Student: The target is a response regulatory domain-containing protein with this sequence: MRRLMIADGSDVVRKVGKRILSGMGFLVSEAASSLDALVRCEAELPNILIVDAGLEGALDLIGNIRRLPEGASVKIYYCVVEADLRKMMAGKRAGADDFLLKPFDRKILTNVFASQSMAA

The starting design is a 92-residue minibinder: NSEAIFQRKKKKLKKSLKNFLKEARELFAEGVPIADVKDGFRFLMRILKKRTRKSKEMTKKQKKQVFEVLEDFRKDFKKVVKEGKKVQAAMQ

The predicted pose of the binder on its target:
Amino acid sequence: MRRLMIADGSDVVRKVGKRILSGMGFLVSEAASSLDALVRCEAELPNILIVDAGLEGALDLIGNIRRLPEGASVKIYYCVVEADLRKMMAGKRAGADDFLLKPFDRKILTNVFASQSMAA
Amino acid sequence: NSEAIFQRKKKKLKKSLKNFLKEARELFAEGVPIADVKDGFRFLMRILKKRTRKSKEMTKKQKKQVFEVLEDFRKDFKKVVKEGKKVQAAMQ
């Protein structure tokens, strides 16, 4: 079962995302802060990380994860509310692989992640 | 009323797209790779076109107006990219 972490300050966003992604077969963990996300990632890296761009220290989190042993293997999605160009470029520079637009729904998450849950 | 709401949303869209172009120019002057900014542009256009096509709140005529705004934006972005290439060449 592939591990996926949602790092977002919103309880609603994390709960909705967890419900949908767990239904696809992911083992979903949550982090409400960049510090909590980093501590959890230091203990056990996820295969996929979704980082909300609005999370305080989000860019530092991405950079810190990339410096961890095997941190380059984590597929990092930088999650934005609007296609805010400066935030997207900052996310790429910090090490994000891809973007997600909020609010994400079942169709968006399925299209992006359904094929990735079965890698075991 | 429905038409007034649409015209307000269309005005907000145009303002957001103008701001995108301003930010793209600034990022090019800062040395951000052209290709990365183009990726951001393609991401935004995909989202906006999909939202417009799937909207249940807009009439066919209103959707056509939004697609015209998006086409103007595409043309403007192309000019901004051309300018950005010249700016970055001069930085070398």

How does it sit on the target?

Tutor: Mainly through its first two helices. On binder helix 1, F20 and L27 rest against target L85, E26 and E30 form salt bridges with target R86, and E23 lies near target D84. In the following loop, V32 meets target M89. On helix 2, D39 pairs with target K92, while F43, L44 and I47 cover target A83, M88, F99 and L101, and K54 lies near target K107. All structures and binding effects here are model predictions, not experimental findings.

Student: With that design as the baseline, are the replacements A24W and E26Q tolerated together without loss of affinity?

Tutor: No, predicted affinity falls sharply, and the baseline stays. Binder A24 only grazes target L85, and E26 pairs with target R86. The candidate cannot be placed reliably on the target, so there are no new contacts to compare. Tryptophan may crowd the interface, and glutamine gives up a charge, but their effects cannot be separated.

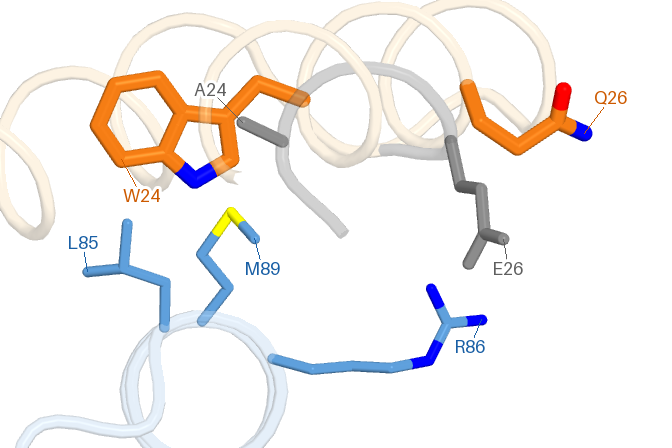
A24W and E26Q near target L85, R86 and M89, with old side chains in gray, new ones in orange and target residues in blue. Here and below, any dashes link polar atoms that lie close in one sampled model; the text counts only contacts that most of the models share.

Student: Explain what K50R does to binding.

Tutor: It enhances predicted binding and joins the baseline. On helix 2, K50 has no lasting contact, whereas arginine brushes target K107 and I108. Its longer reach and broader tip may help, though such light contacts explain little.

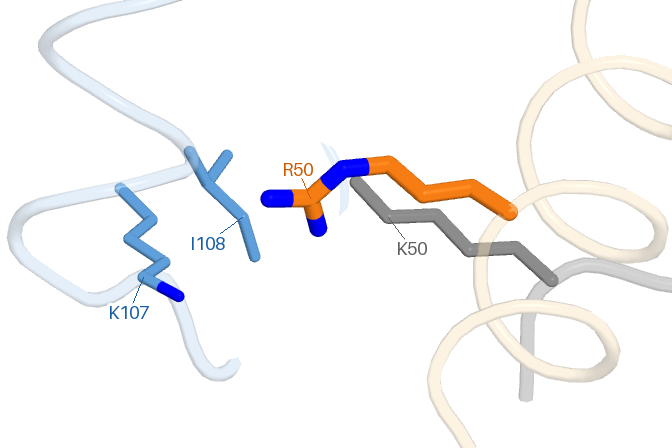
K50R beside target K107 and I108.

Student: Could V32T with L44F cost the binder some of its grip?

Tutor: Yes, the modelled grip loosens, so neither is kept. In the loop, the more polar threonine retains little of valine's contact with target M89. On helix 2, phenylalanine keeps target A83 and also reaches M88 and F99. The binder shifts, gaining some helix 1 contacts but losing the salt bridge from E26 to target R86. Either replacement could be responsible.

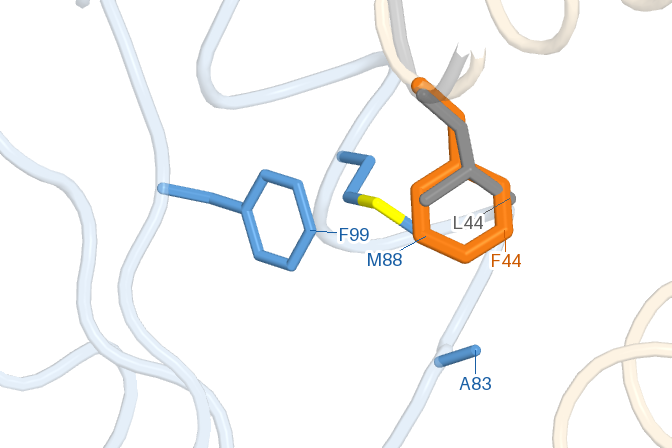
L44F with target A83, M88 and F99, the old binder overlaid on the new pose.

Student: Is E23A tolerated without loss of affinity?

Tutor: Yes, and predicted affinity even improves, so it is carried forward. The glutamate on helix 1 holds a negative charge near target D84. Alanine probably relieves that repulsion, and its methyl group settles against target L85. Binder F43 also picks up target A83.

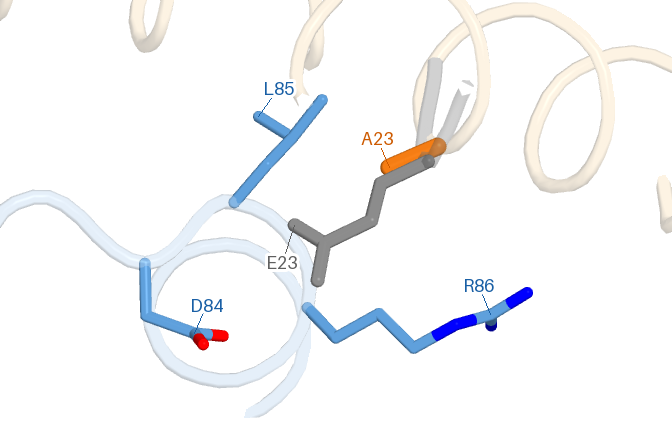
E23A near target D84, L85 and R86.

Student: What does R51N do to binding?

Tutor: It impairs binding in the model, and the baseline stands. R51 on helix 2 skims target L101, while the shorter asparagine finds no stable partner. Binder D39 also loses its close packing with target K92. Reduced reach may matter in this pose, but the evidence is thin.

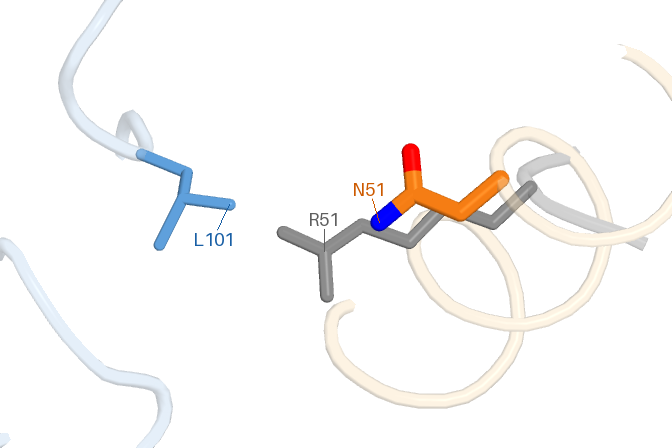
R51N beside target L101.

Student: Could G40V with K54L loosen the binder's grip?

Tutor: No, the predicted grip tightens greatly, and both enter the baseline. On helix 2, G40 hardly reaches target L85, M88 and M89, whereas valine nestles against that hydrophobic patch. Further along, leucine removes a positive charge beside target K107, lies against K107, I108 and N111, and makes a backbone hydrogen bond to K107. The binder shifts, with V37 taking over target M89 from V32. Better filling and less repulsion are both plausible, and neither replacement can be credited alone.

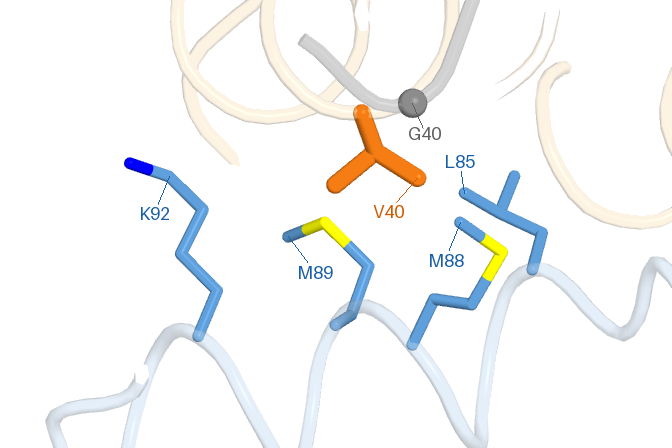
G40V with target L85, M88, M89 and K92.

Student: Does the binder tolerate R53Q without losing affinity?

Tutor: Yes, computed affinity is about unchanged, and the baseline keeps R53. This helix 2 arginine only grazes target N111, and glutamine lets go of it. Binder R50 gains a hydrogen bond to that same residue, which may offset any loss.

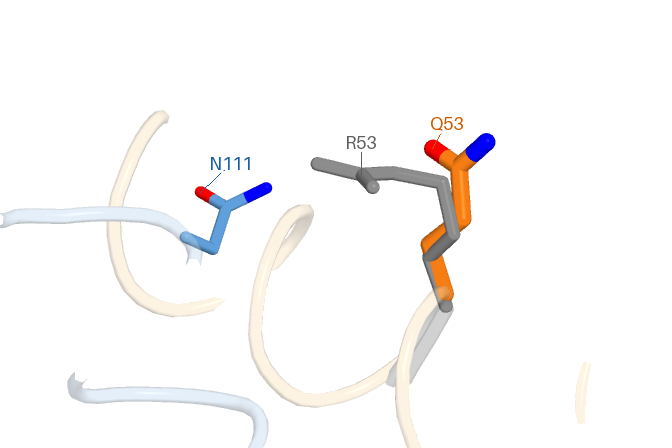
R53Q beside target N111.

Student: Explain how L54W affects binding.

Tutor: It is predicted to impair binding, so L54 stays. Tryptophan keeps target N111 but gives up leucine's packing with K107 and I108, along with the backbone hydrogen bond. The large, rigid ring seems to fit this surface less well, although it too is hydrophobic.

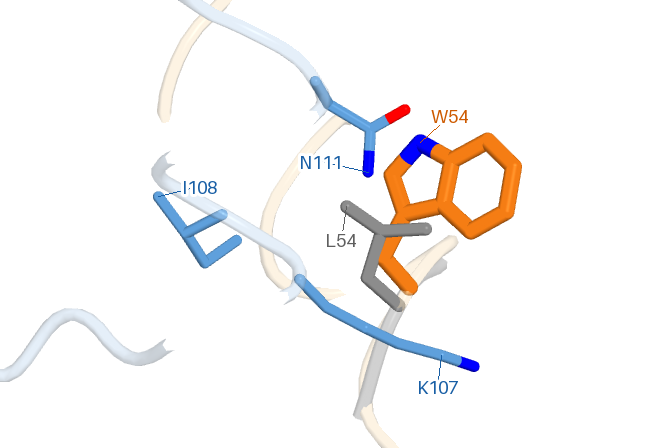
L54W with target K107, I108 and N111.

Student: Could A24Y cost the binder some grip?

Tutor: Yes, the modelled grip loosens severely, and A24 is retained. Tyrosine makes fuller contact with target L85 than alanine does, but binder L27 loses target R86, and binder V37 loses target L85 and M89. Bulk at this point on helix 1 probably wedges its neighbours away from the target.

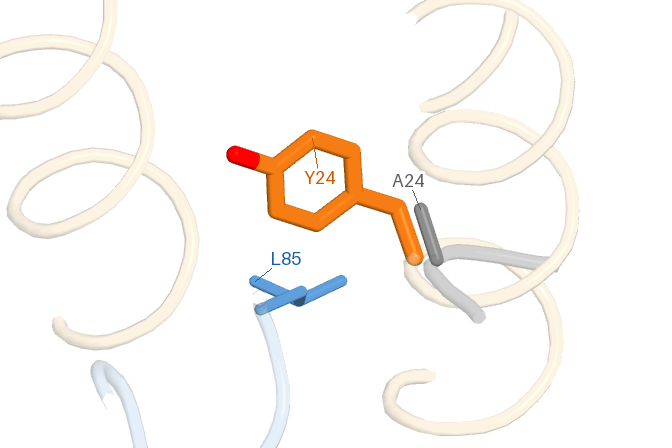
A24Y beside target L85.

Student: Are D39R and V40R tolerated together without loss of affinity?

Tutor: No, a great deal of predicted affinity is lost, and both are dropped. Arginine at 39 gives up aspartate's salt bridge with target K92. Arginine at 40 keeps valine's partners and extends to target K92 and F99, but brings a positive charge into a hydrophobic patch next to a lysine. Either could be costly.

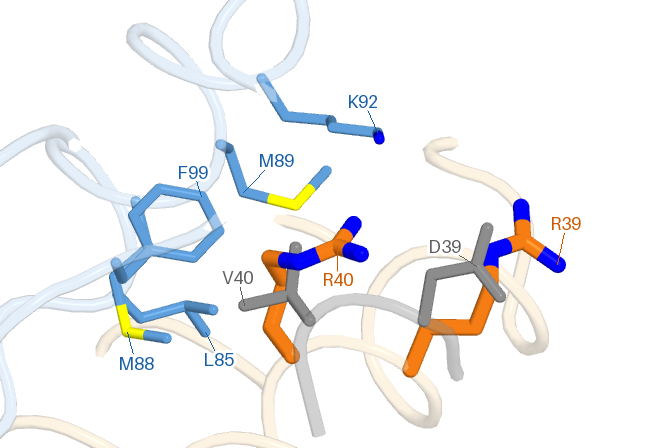
V40R and D39R with target L85, M88, M89, K92 and F99.

Student: What do I47W and L54Q together do to binding?

Tutor: They impair it heavily in the prediction, leaving the baseline as it is. On helix 2, tryptophan keeps target L101 but loses F99, while glutamine keeps only K107 of leucine's partners. The salt bridge from binder R46 to target D98 also goes. Branched hydrophobic side chains seem to fit better, though the blame cannot be divided.

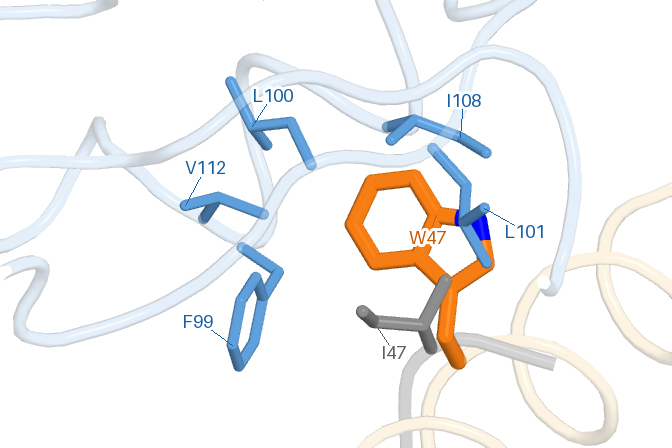
I47W with target F99, L100, L101, I108 and V112.

Student: Could A24I with F43W weaken the grip?

Tutor: Yes, the computed grip is much looser, so neither is adopted. Isoleucine presses on target L85 where alanine only grazes it, and binder V37 and V40 lose that residue. At 43, tryptophan keeps target F99 but trades D98 for K92 and D97. The resemblance to A24Y suggests crowding at 24, although F43W may contribute.

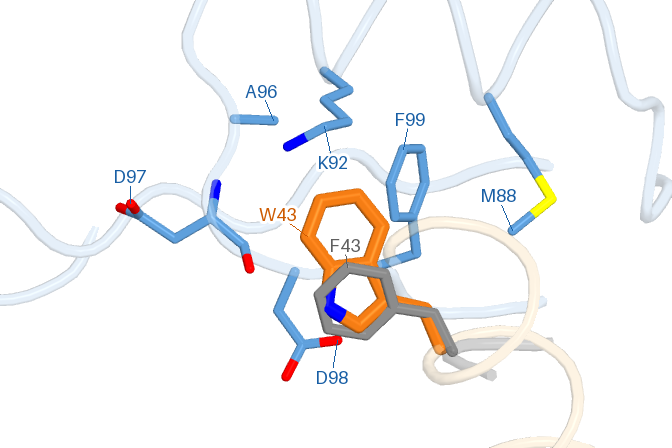
F43W with target M88, K92, A96, D97, D98 and F99.

Student: Is F20T tolerated without loss of affinity?

Tutor: Yes, predicted affinity is much the same, and the baseline keeps F20. Both side chains reach target L85 from helix 1. Other contacts rearrange, with binder L44 gaining that leucine as A23 loses it, so the aromatic ring appears dispensable.

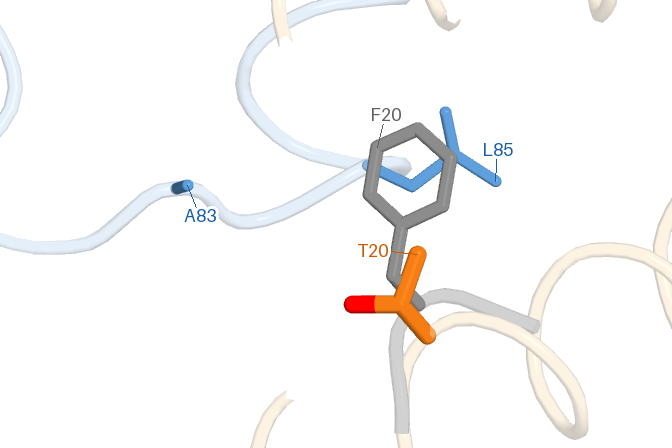
F20T near target A83 and L85.

Student: Explain what E30Q does to binding.

Tutor: It leaves modelled binding about unchanged, and E30 stays. Glutamine replaces the salt bridge to target R86 with a glancing contact. That bridge may be worth little because binder E26 also pairs with the same arginine.

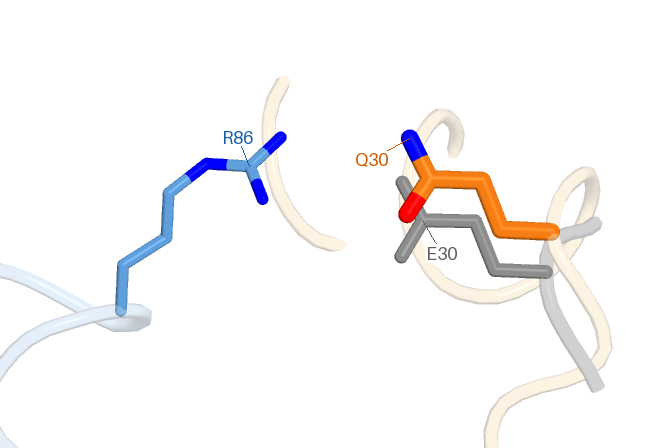
E30Q beside target R86.

Student: Could F28L with K86E cost the binder any grip?

Tutor: No, the predicted grip stays about as before, and the baseline is unchanged. Binder positions 28 on helix 1 and 86 on helix 3 make no lasting target contact in either form. Binder V37 loses target L85 and M89, at little apparent cost in this candidate.

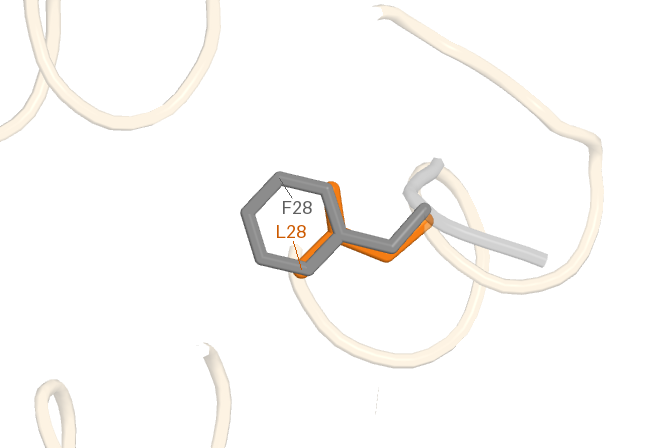
F28L, with no target residue close enough to be drawn.

Student: Is I47V tolerated without loss of affinity?

Tutor: No, predicted affinity drops, so I47 stays. Valine still meets target L101 but no longer F99, and binder F43 loses target D98. Isoleucine's extra carbon probably lets it span both residues of the target strand.

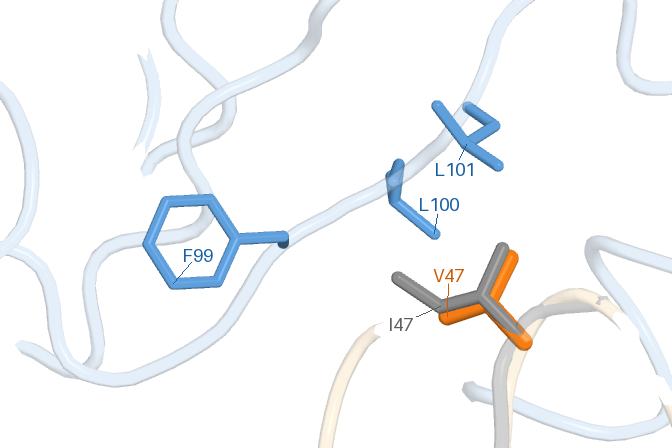
I47V with target F99, L100 and L101.

Student: What do F43K and R51N together do to binding?

Tutor: They enhance predicted binding, and both join the baseline. On helix 2, F43 lies against target D98 and F99. Lysine keeps F99 and hydrogen-bonds to the backbone of target D97, despite the like charge of target K92 nearby. At 51, asparagine meets target I108 where arginine meets L101, and binder V40 gains target F99. It is tempting to credit the lysine, since R51N alone fares worse, but that comparison uses an earlier baseline with a different pose, so the contributions cannot be separated.

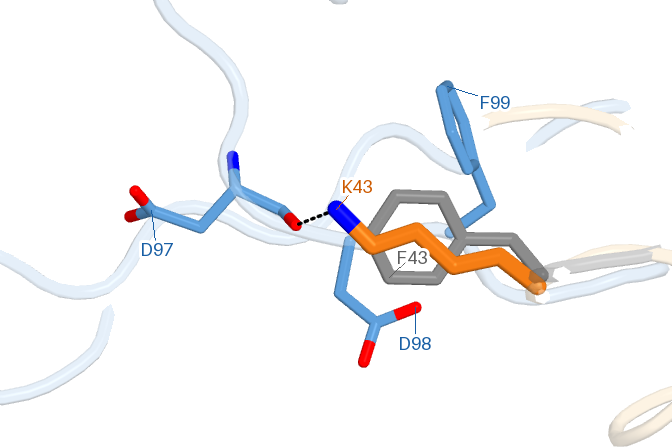
F43K with target D97, D98 and F99.

Student: Could F20Y loosen the grip?

Tutor: No, the modelled grip stays about as before, and F20 is retained. Tyrosine rests on target L85 as phenylalanine does, and its hydroxyl adds no evident contact.

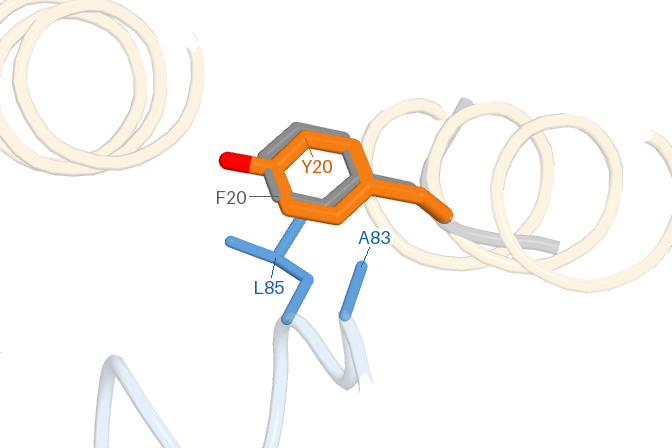
F20Y near target A83 and L85.

Student: Which design is best overall?

Tutor: The one carrying E23A, G40V, F43K, K50R, R51N and K54L, predicted to bind far better than the start: NSEAIFQRKKKKLKKSLKNFLKAARELFAEGVPIADVKDVFRKLMRILKRNTRLSKEMTKKQKKQVFEVLEDFRKDFKKVVKEGKKVQAAMQ

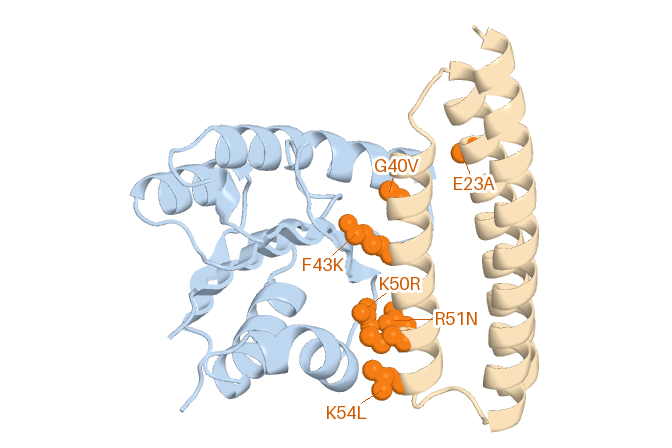
The final complex, with the target in pale blue, the binder in pale orange and side chains that differ from the start as orange spheres.

Student: What does this target want from a binder?

Tutor: The predictions favor medium-sized hydrophobic side chains along helix 2: valine at 40 against target L85, M88 and M89, isoleucine at 47 across target F99 and L101, and leucine at 54 against target K107, I108 and N111. They also favor arginine at 50, and lysine at 43 together with asparagine at 51. On helix 1 they favor alanine at 23 and 24, while 20 and 30 are more forgiving. The best design keeps salt bridges from binder E26, D39 and R46 to target R86, K92 and D98, though none is tested alone. The predictions argue against bulk at 24, tryptophan at 54, a shorter side chain at 47 and an acid facing target D84, and against the combination of arginines at 39 and 40.